# Nanobody substitutions against a Burkholderia DUF7716 protein

The target is a DUF7716 domain-containing protein from Burkholderia.

Target sequence: MLSTPATTASLKHILEHPGDFSGWLSLPPMPWTLDTDGAFIEDPDDPEADTPPTTAPHPDWRVTLNSTTIEDIVINAHDQVDEPSIAQLFDAFVYYVENDEFILL

Starting nanobody, numbered sequentially along the chain: QVQLVESGGGLVQPGGSLRLSCAASGFTFGDYDMIWVRQAPGKGPEWIAYIYRIGLEDRDDSTKGRFTISRDNAKNTLYLQMTSLKPEDTALYYCARVDLEEGEIDYRGPGTQVTVSS

In silico complex, binder last:
Amino acid sequence: MLSTPATTASLKHILEHPGDFSGWLSLPPMPWTLDTDGAFIEDPDDPEADTPPTTAPHPDWRVTLNSTTIEDIVINAHDQVDEPSIAQLFDAFVYYVENDEFILL
Amino acid sequence: QVQLVESGGGLVQPGGSLRLSCAASGFTFGDYDMIWVRQAPGKGPEWIAYIYRIGLEDRDDSTKGRFTISRDNAKNTLYLQMTSLKPEDTALYYCARVDLEEGEIDYRGPGTQVTVSS
């Protein structure tokens, strides 16, 4: 059976549409910008798993966050400010990846 | 008008330390990610260290943890602390501003020369 191809999108698109993705976001090495493309990876046997996949689509990429965590980051940003800018959403994402905490906006 | 001016370069012996500064003006400094780039004679530009506007930092593995980027948004100043300097660190060092949406350098300074020699 052929595996489902990884879904790719820019960080800008991901942060603007966080509910459209499933799996774990894999990114190239830092630094990241809104133009950086990432790929979502699912375990085909357990797409709802809490454990990150062990295989990235590229040898140098790192697995960062599950799609539900990214959605929670965006929801948290909207809980803090009425209409967070895309730059604020990006800051919240990078902060969470590095600190495992929601940013204070 | 956007302006970036580096300082703190010079001649230093192997094993020495330098702190480079980059004074920024003409824009809201705290709103931008910043980078340090170096260019040695006969080589292309090399990213050394990147700092996000939120203060988190990333650095190129080639310095093996010897260089630390930091910023002071109250003083509109970017820093590069260099330690354990080696002759291969000899280069022109410049700071640059990053356009977050395009992912590109949009302004850079003229640079400050660092020469590591006995």

All structures here are computed, so every effect on binding is a prediction rather than a measurement.

## CDR3 and the target loop around Leu34

Problem: What does Glu102Arg, a charge reversal in the binder's CDR3, do to the starting design?

Solution: It is predicted to be strongly beneficial, and this candidate becomes the parent sequence. The starting design has no reliable placement on the target, whereas this one docks with Arg102 grazing target Asp35. Removing a negative charge near that acid may relieve repulsion.

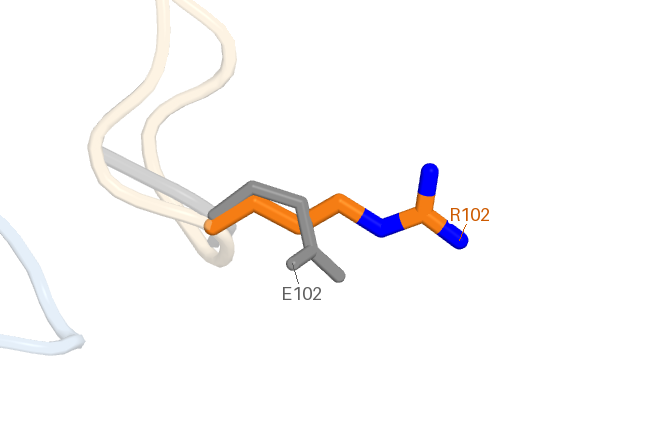
Glu102Arg is shown with the old side chain gray and the new one orange; target residues, otherwise blue, are too distant to appear. Throughout, dashed lines are the polar contacts of just the one model drawn; a bond that most other predictions lack is treated as absent in the text.

Problem: How does Leu100Gly in CDR3 fare?

Solution: It is predicted to be very harmful and is dropped. Leu100 nestles against target Thr33, Leu34, Ala87 and Phe90, and shares a backbone hydrogen bond with Leu34. With glycine, no dependable pose emerges, probably because this largely nonpolar pocket is left empty.

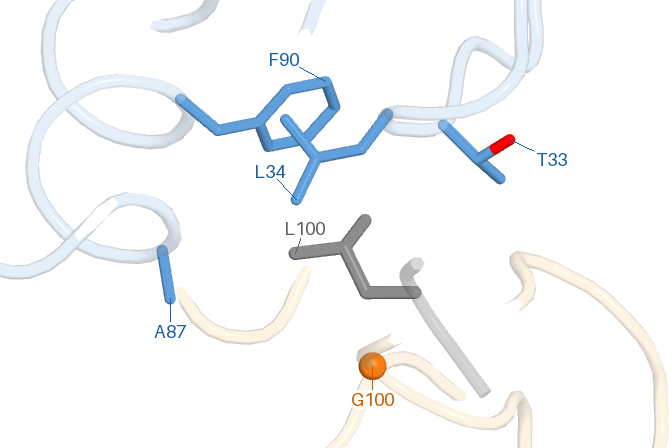
Leu100Gly is laid onto the earlier pose, beside target Thr33, Leu34, Ala87 and Phe90.

Problem: What about Glu101Thr, one position along?

Solution: The prediction is strongly deleterious, so the parent sequence stands. Glu101 rests against target Leu34, while the threonine candidate cannot be placed reliably. A short, branched side chain may lack the necessary reach.

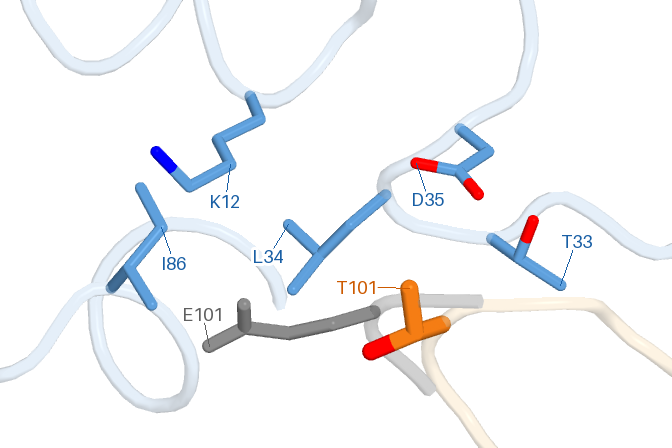
Glu101Thr appears with target Lys12, Thr33, Leu34, Asp35 and Ile86.

## The target stretch from Met30 to Asp35

Problem: What follows when Asp58Glu lengthens an acid in CDR2?

Solution: The substitution is predicted to be helpful and is carried forward. Both acids lie against target Met30. Glutamate also approaches the like charge of target Glu98, and binder Leu56 loses contact with target Val94, so the contacts do not explain the gain.

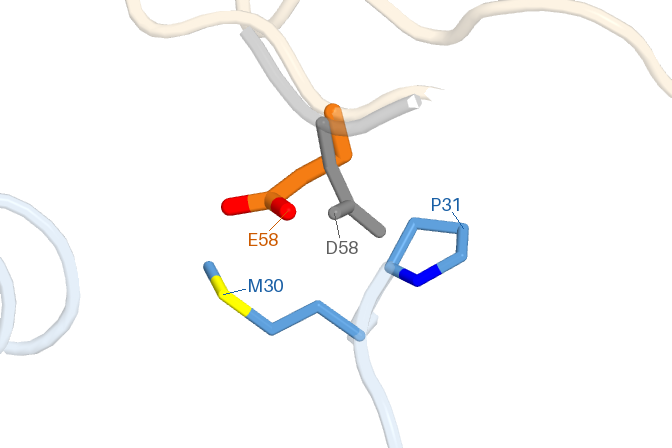
Asp58Glu is drawn beside target Met30 and Pro31.

Problem: What is the effect of Gly103Leu in CDR3?

Solution: It is predicted to be very harmful, and glycine stays. Gly103 only brushes target Thr33 and Asp35, whereas leucine presses on Pro31 and Thr33. Contacts form elsewhere, including a backbone hydrogen bond from binder Glu101 to target Asp35, but binder Leu100 and Glu101 lose their packing on Thr33 and Leu34, respectively. The added bulk seems to displace CDR3.

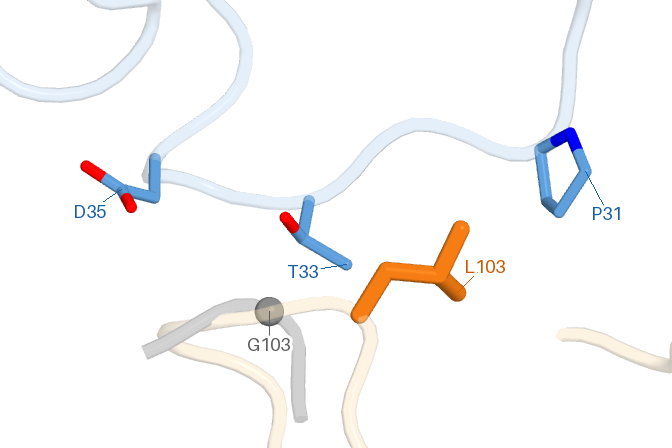
Gly103Leu is shown with target Pro31, Thr33 and Asp35.

Problem: How do Glu58Leu in CDR2 and Arg102His in CDR3 behave together?

Solution: The pair is predicted to be neutral and is not adopted. Leu58 adds target Pro31 to the Met30 contact, and His102 remains peripheral, skimming target Thr33 as well as Asp35. Binder Ile54 and Leu56 gain packing, while Glu101 loses its hold on target Leu34. These shifts may cancel out.

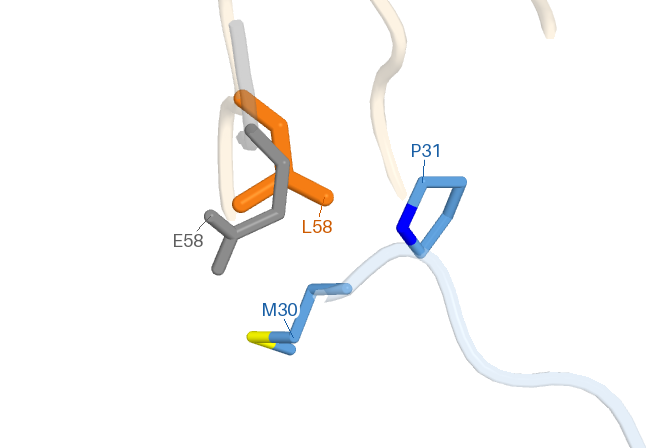
Glu58Leu appears next to target Met30 and Pro31.

## The pocket between target Leu34 and Phe90

Problem: Where does Leu100Ile, an exchange of isomers in CDR3, leave the design?

Solution: Predicted to be beneficial, it joins the parent sequence. Isoleucine keeps leucine's contacts with target Thr33, Leu34, Ala87 and Phe90, and its backbone gains a hydrogen bond to Thr33. Branching nearer the backbone may suit the pocket or steady the loop.

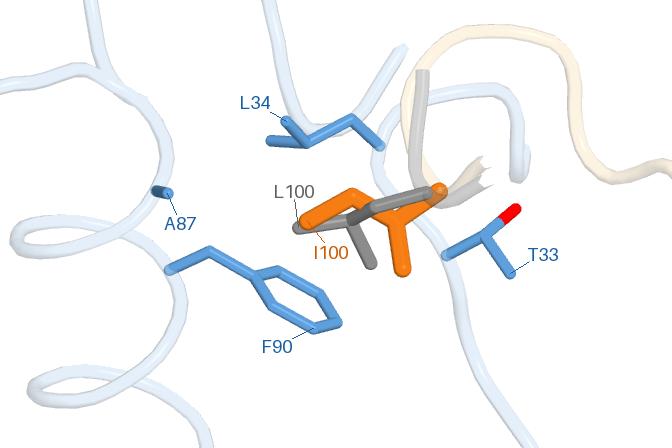
Leu100Ile sits among target Thr33, Leu34, Ala87 and Phe90.

Problem: What happens with Tyr52His in CDR2 plus Ile100Tyr in CDR3?

Solution: Together they are predicted to be strongly deleterious, and neither is kept. In the parent sequence, Tyr52 contacts target Met30, Pro31, Phe90 and Val94 and hydrogen-bonds to the backbone of Trp32, while Ile100 fills the adjoining pocket. The candidate has no convincing pose, and this pair alone cannot show which substitution is responsible.

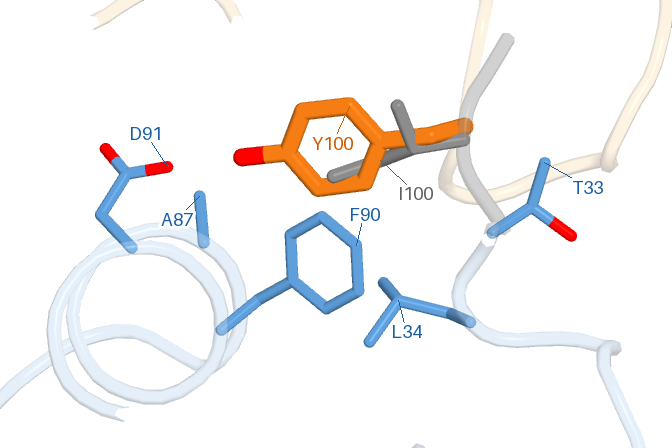
Ile100Tyr, from the paired substitution, is drawn with target Thr33, Leu34, Ala87, Phe90 and Asp91.

Problem: What does Ile100Tyr do alone?

Solution: It too is predicted to be very harmful, so isoleucine remains. Tyrosine by itself is enough to lose reliable docking, presumably because its large, polar-tipped ring cannot fit where isoleucine meets target Leu34 and Phe90. The separate effect of Tyr52His stays unknown.

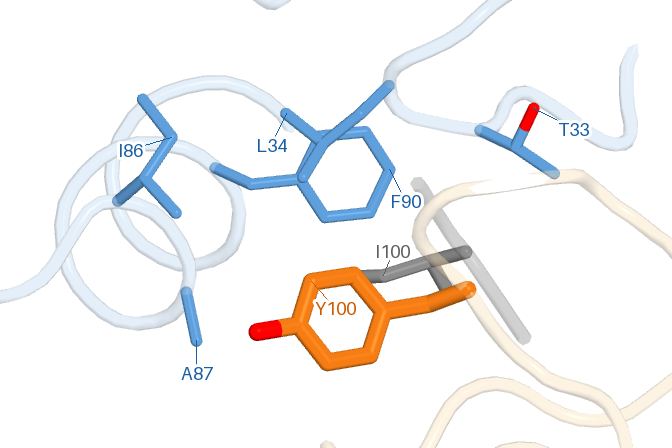
Ile100Tyr is shown with target Thr33, Leu34, Ile86, Ala87 and Phe90.

## The target helix and the pocket's surroundings

Problem: How does the design respond to Ile54Arg in CDR2?

Solution: Arginine is predicted to be harmful and is set aside. Ile54 lies along the target helix at Asp91, Val94 and Tyr95. Arginine keeps only Asp91 of these, reaching instead to target Ile103 and hydrogen-bonding to the backbone of target Leu104. That apparently fails to repay the lost hydrophobic packing.

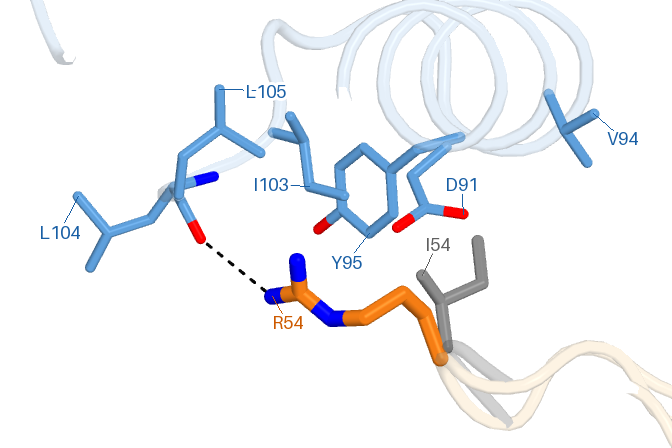
Ile54Arg appears with target Asp91, Val94, Tyr95, Ile103 and Leu104.

Problem: What comes of Val98Ser, near the base of CDR3?

Solution: A strongly deleterious effect is predicted, and valine is retained. Val98 only grazes target Thr33, and serine makes no lasting contact. Binder Ile54 picks up target Ile103, but binder Ile100 loses its packing on Thr33, suggesting that valine supports the loop's shape.

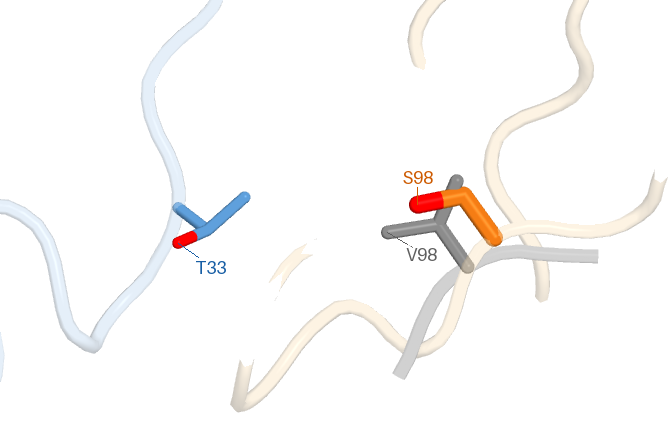
Val98Ser is drawn near target Thr33.

Problem: What results from combining Asp33Leu in CDR1 with Glu58Ala in CDR2?

Solution: The combination is predicted to be harmful, leaving the parent sequence unchanged. Binder position 33 trades a faint contact with target Phe90 for faint ones with Trp32 and Thr33, and position 58 lets go of target Met30. Binder Ile100 also loses packing on target Thr33, and binder Glu101 its salt bridge to target Lys12. Either substitution could be the cause.

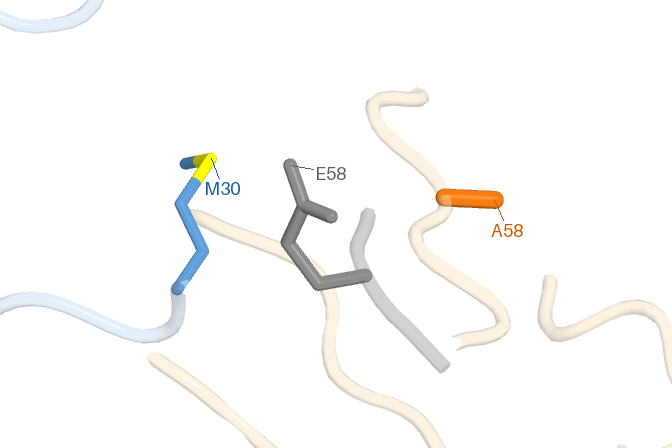
Glu58Ala is shown beside target Met30.

## The flanks at target Lys12 and Met30

Problem: What does Glu101Asp, which shortens an acid in CDR3, do?

Solution: It is predicted to be very harmful and is discarded. Glu101 forms a salt bridge with target Lys12 and leans on Leu34, whereas aspartate scarcely reaches Lys12, Leu34 or Asp35. As with threonine, insufficient length is a plausible reason.

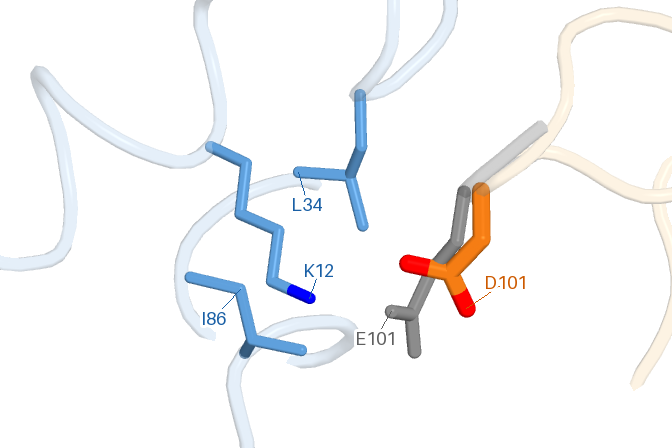
Glu101Asp appears with target Lys12, Leu34 and Ile86.

Problem: How does a candidate with Glu58Ala in CDR2 and Glu101Leu in CDR3 compare?

Solution: The pair is predicted to be helpful, and both enter the parent sequence. Ala58 now touches target Met30 and Pro31, with no like charge facing target Glu98. Leu101 gives up the salt bridge but packs against target Lys12 and Leu34. Reduced repulsion and nonpolar packing may both contribute, though neither substitution is tested alone.

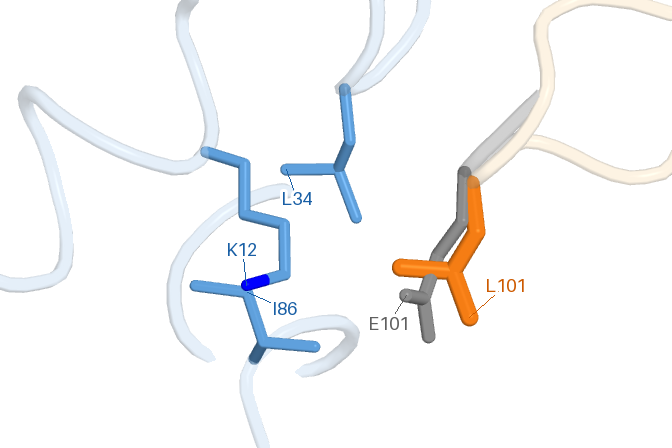
Glu101Leu is drawn with target Lys12, Leu34 and Ile86.

## CDR3 and CDR2 along the target loop

Problem: What is the effect of Ile100Leu in this version of CDR3?

Solution: Returning to leucine is predicted to be deleterious, so isoleucine stays. Both pack against target Thr33, Leu34, Ala87 and Phe90 and make the backbone hydrogen bond with Leu34. The contacts do not explain the difference, but it agrees with the earlier comparison of these isomers.

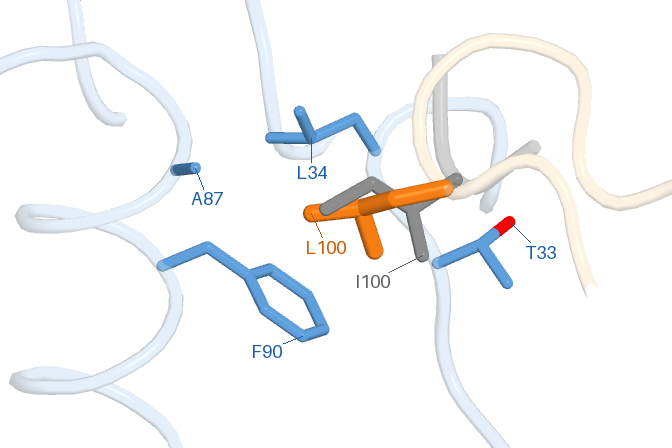
Ile100Leu is shown among target Thr33, Leu34, Ala87 and Phe90.

Problem: What happens when Gly103Asn puts a polar side chain into CDR3?

Solution: It is predicted to be strongly deleterious and is not kept. Asparagine packs against and hydrogen-bonds to target Thr33 and Asp35, which glycine merely skims. However, binder Ile100 loses its Thr33 packing and its backbone bond to target Leu34, and binder Leu101 leaves target Lys12. As with leucine here, new contacts seem to cost more valuable ones.

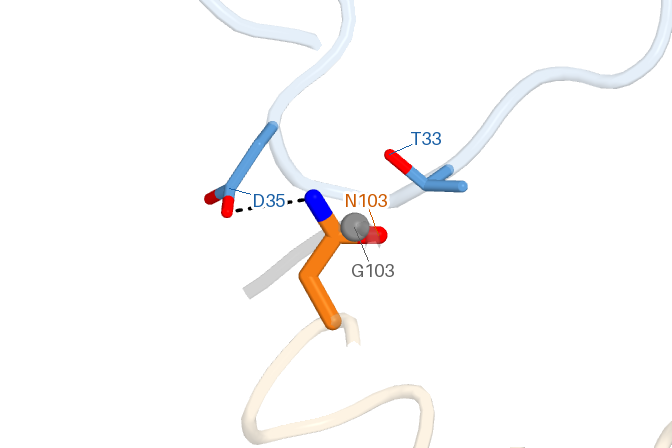
Gly103Asn appears beside target Thr33 and Asp35.

Problem: How do Tyr50Val in CDR2 and Ile100Met in CDR3 fare as a pair?

Solution: They are predicted to be very harmful, and the parent sequence stands. Tyr50 covers target Pro31 and Ile100 occupies the pocket, but with valine and methionine no trustworthy pose is found. The missing ring, the more flexible pocket residue or both could be responsible.

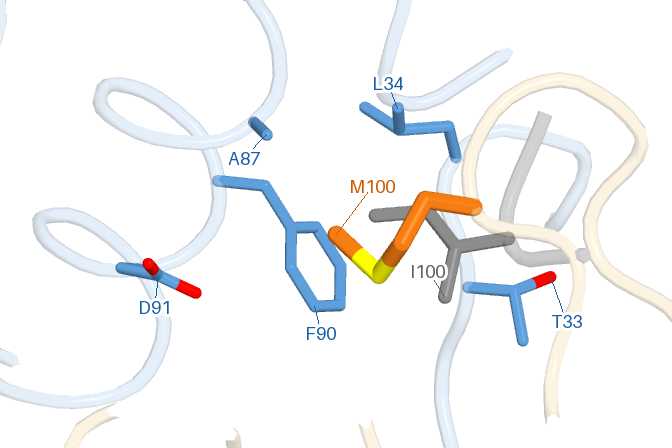
Ile100Met is drawn with target Thr33, Leu34, Ala87, Phe90 and Asp91.

Problem: What does Ala58Phe in CDR2 bring?

Solution: Phenylalanine is predicted to be harmful, so alanine remains. Both touch target Met30 and Pro31, and the candidate adds a contact between binder Arg53 and target Ala87. These contacts offer no clear reason for the decline.

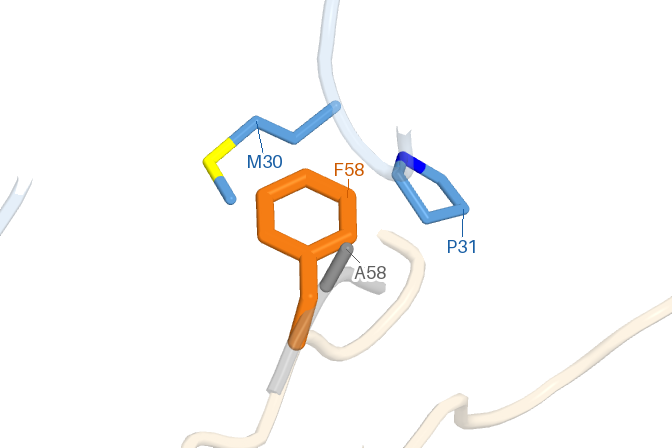
Ala58Phe is shown next to target Met30 and Pro31.

## The whole interface

The best design carries Asp58Ala, Leu100Ile, Glu101Leu and Glu102Arg. It has a confidently modeled interface and is predicted to bind far better than the starting design.

Its sequence: QVQLVESGGGLVQPGGSLRLSCAASGFTFGDYDMIWVRQAPGKGPEWIAYIYRIGLEARDDSTKGRFTISRDNAKNTLYLQMTSLKPEDTALYYCARVDILRGEIDYRGPGTQVTVSS

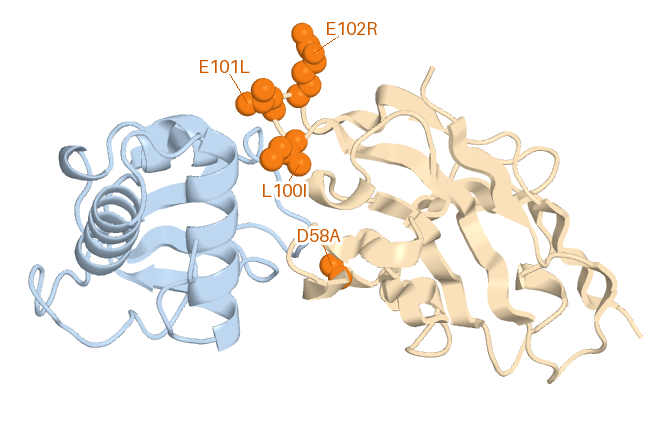
The whole complex shows the target in pale blue and the binder in pale orange, with side chains that differ from the start as orange spheres.

The predictions favor a binder anchored by a medium-sized, branched hydrophobic side chain at position 100, with its backbone paired to target Leu34. Isoleucine outranks leucine there, and glycine and tyrosine fare poorly. Position 101 appears to need enough reach to pack on target Leu34, beside Lys12, but does not need a charge.

CDR2 supplies most of the remaining interface. Its aromatic Tyr50 and Tyr52, with framework Trp47, gather around target Pro31. Binder Arg53 forms a salt bridge with target Asp91, hydrophobic Ile54 covers the target helix, and Leu56 meets target Met30 and Glu98. At binder position 58, alanine is favored in combination with Leu101.

Around these contacts, the predictions favor keeping the binder's Val98 and Gly103, and choosing arginine over glutamate at 102. They argue against short polar residues at 101, arginine at 54, phenylalanine at 58, and added contacts that unseat position 100 from the target loop.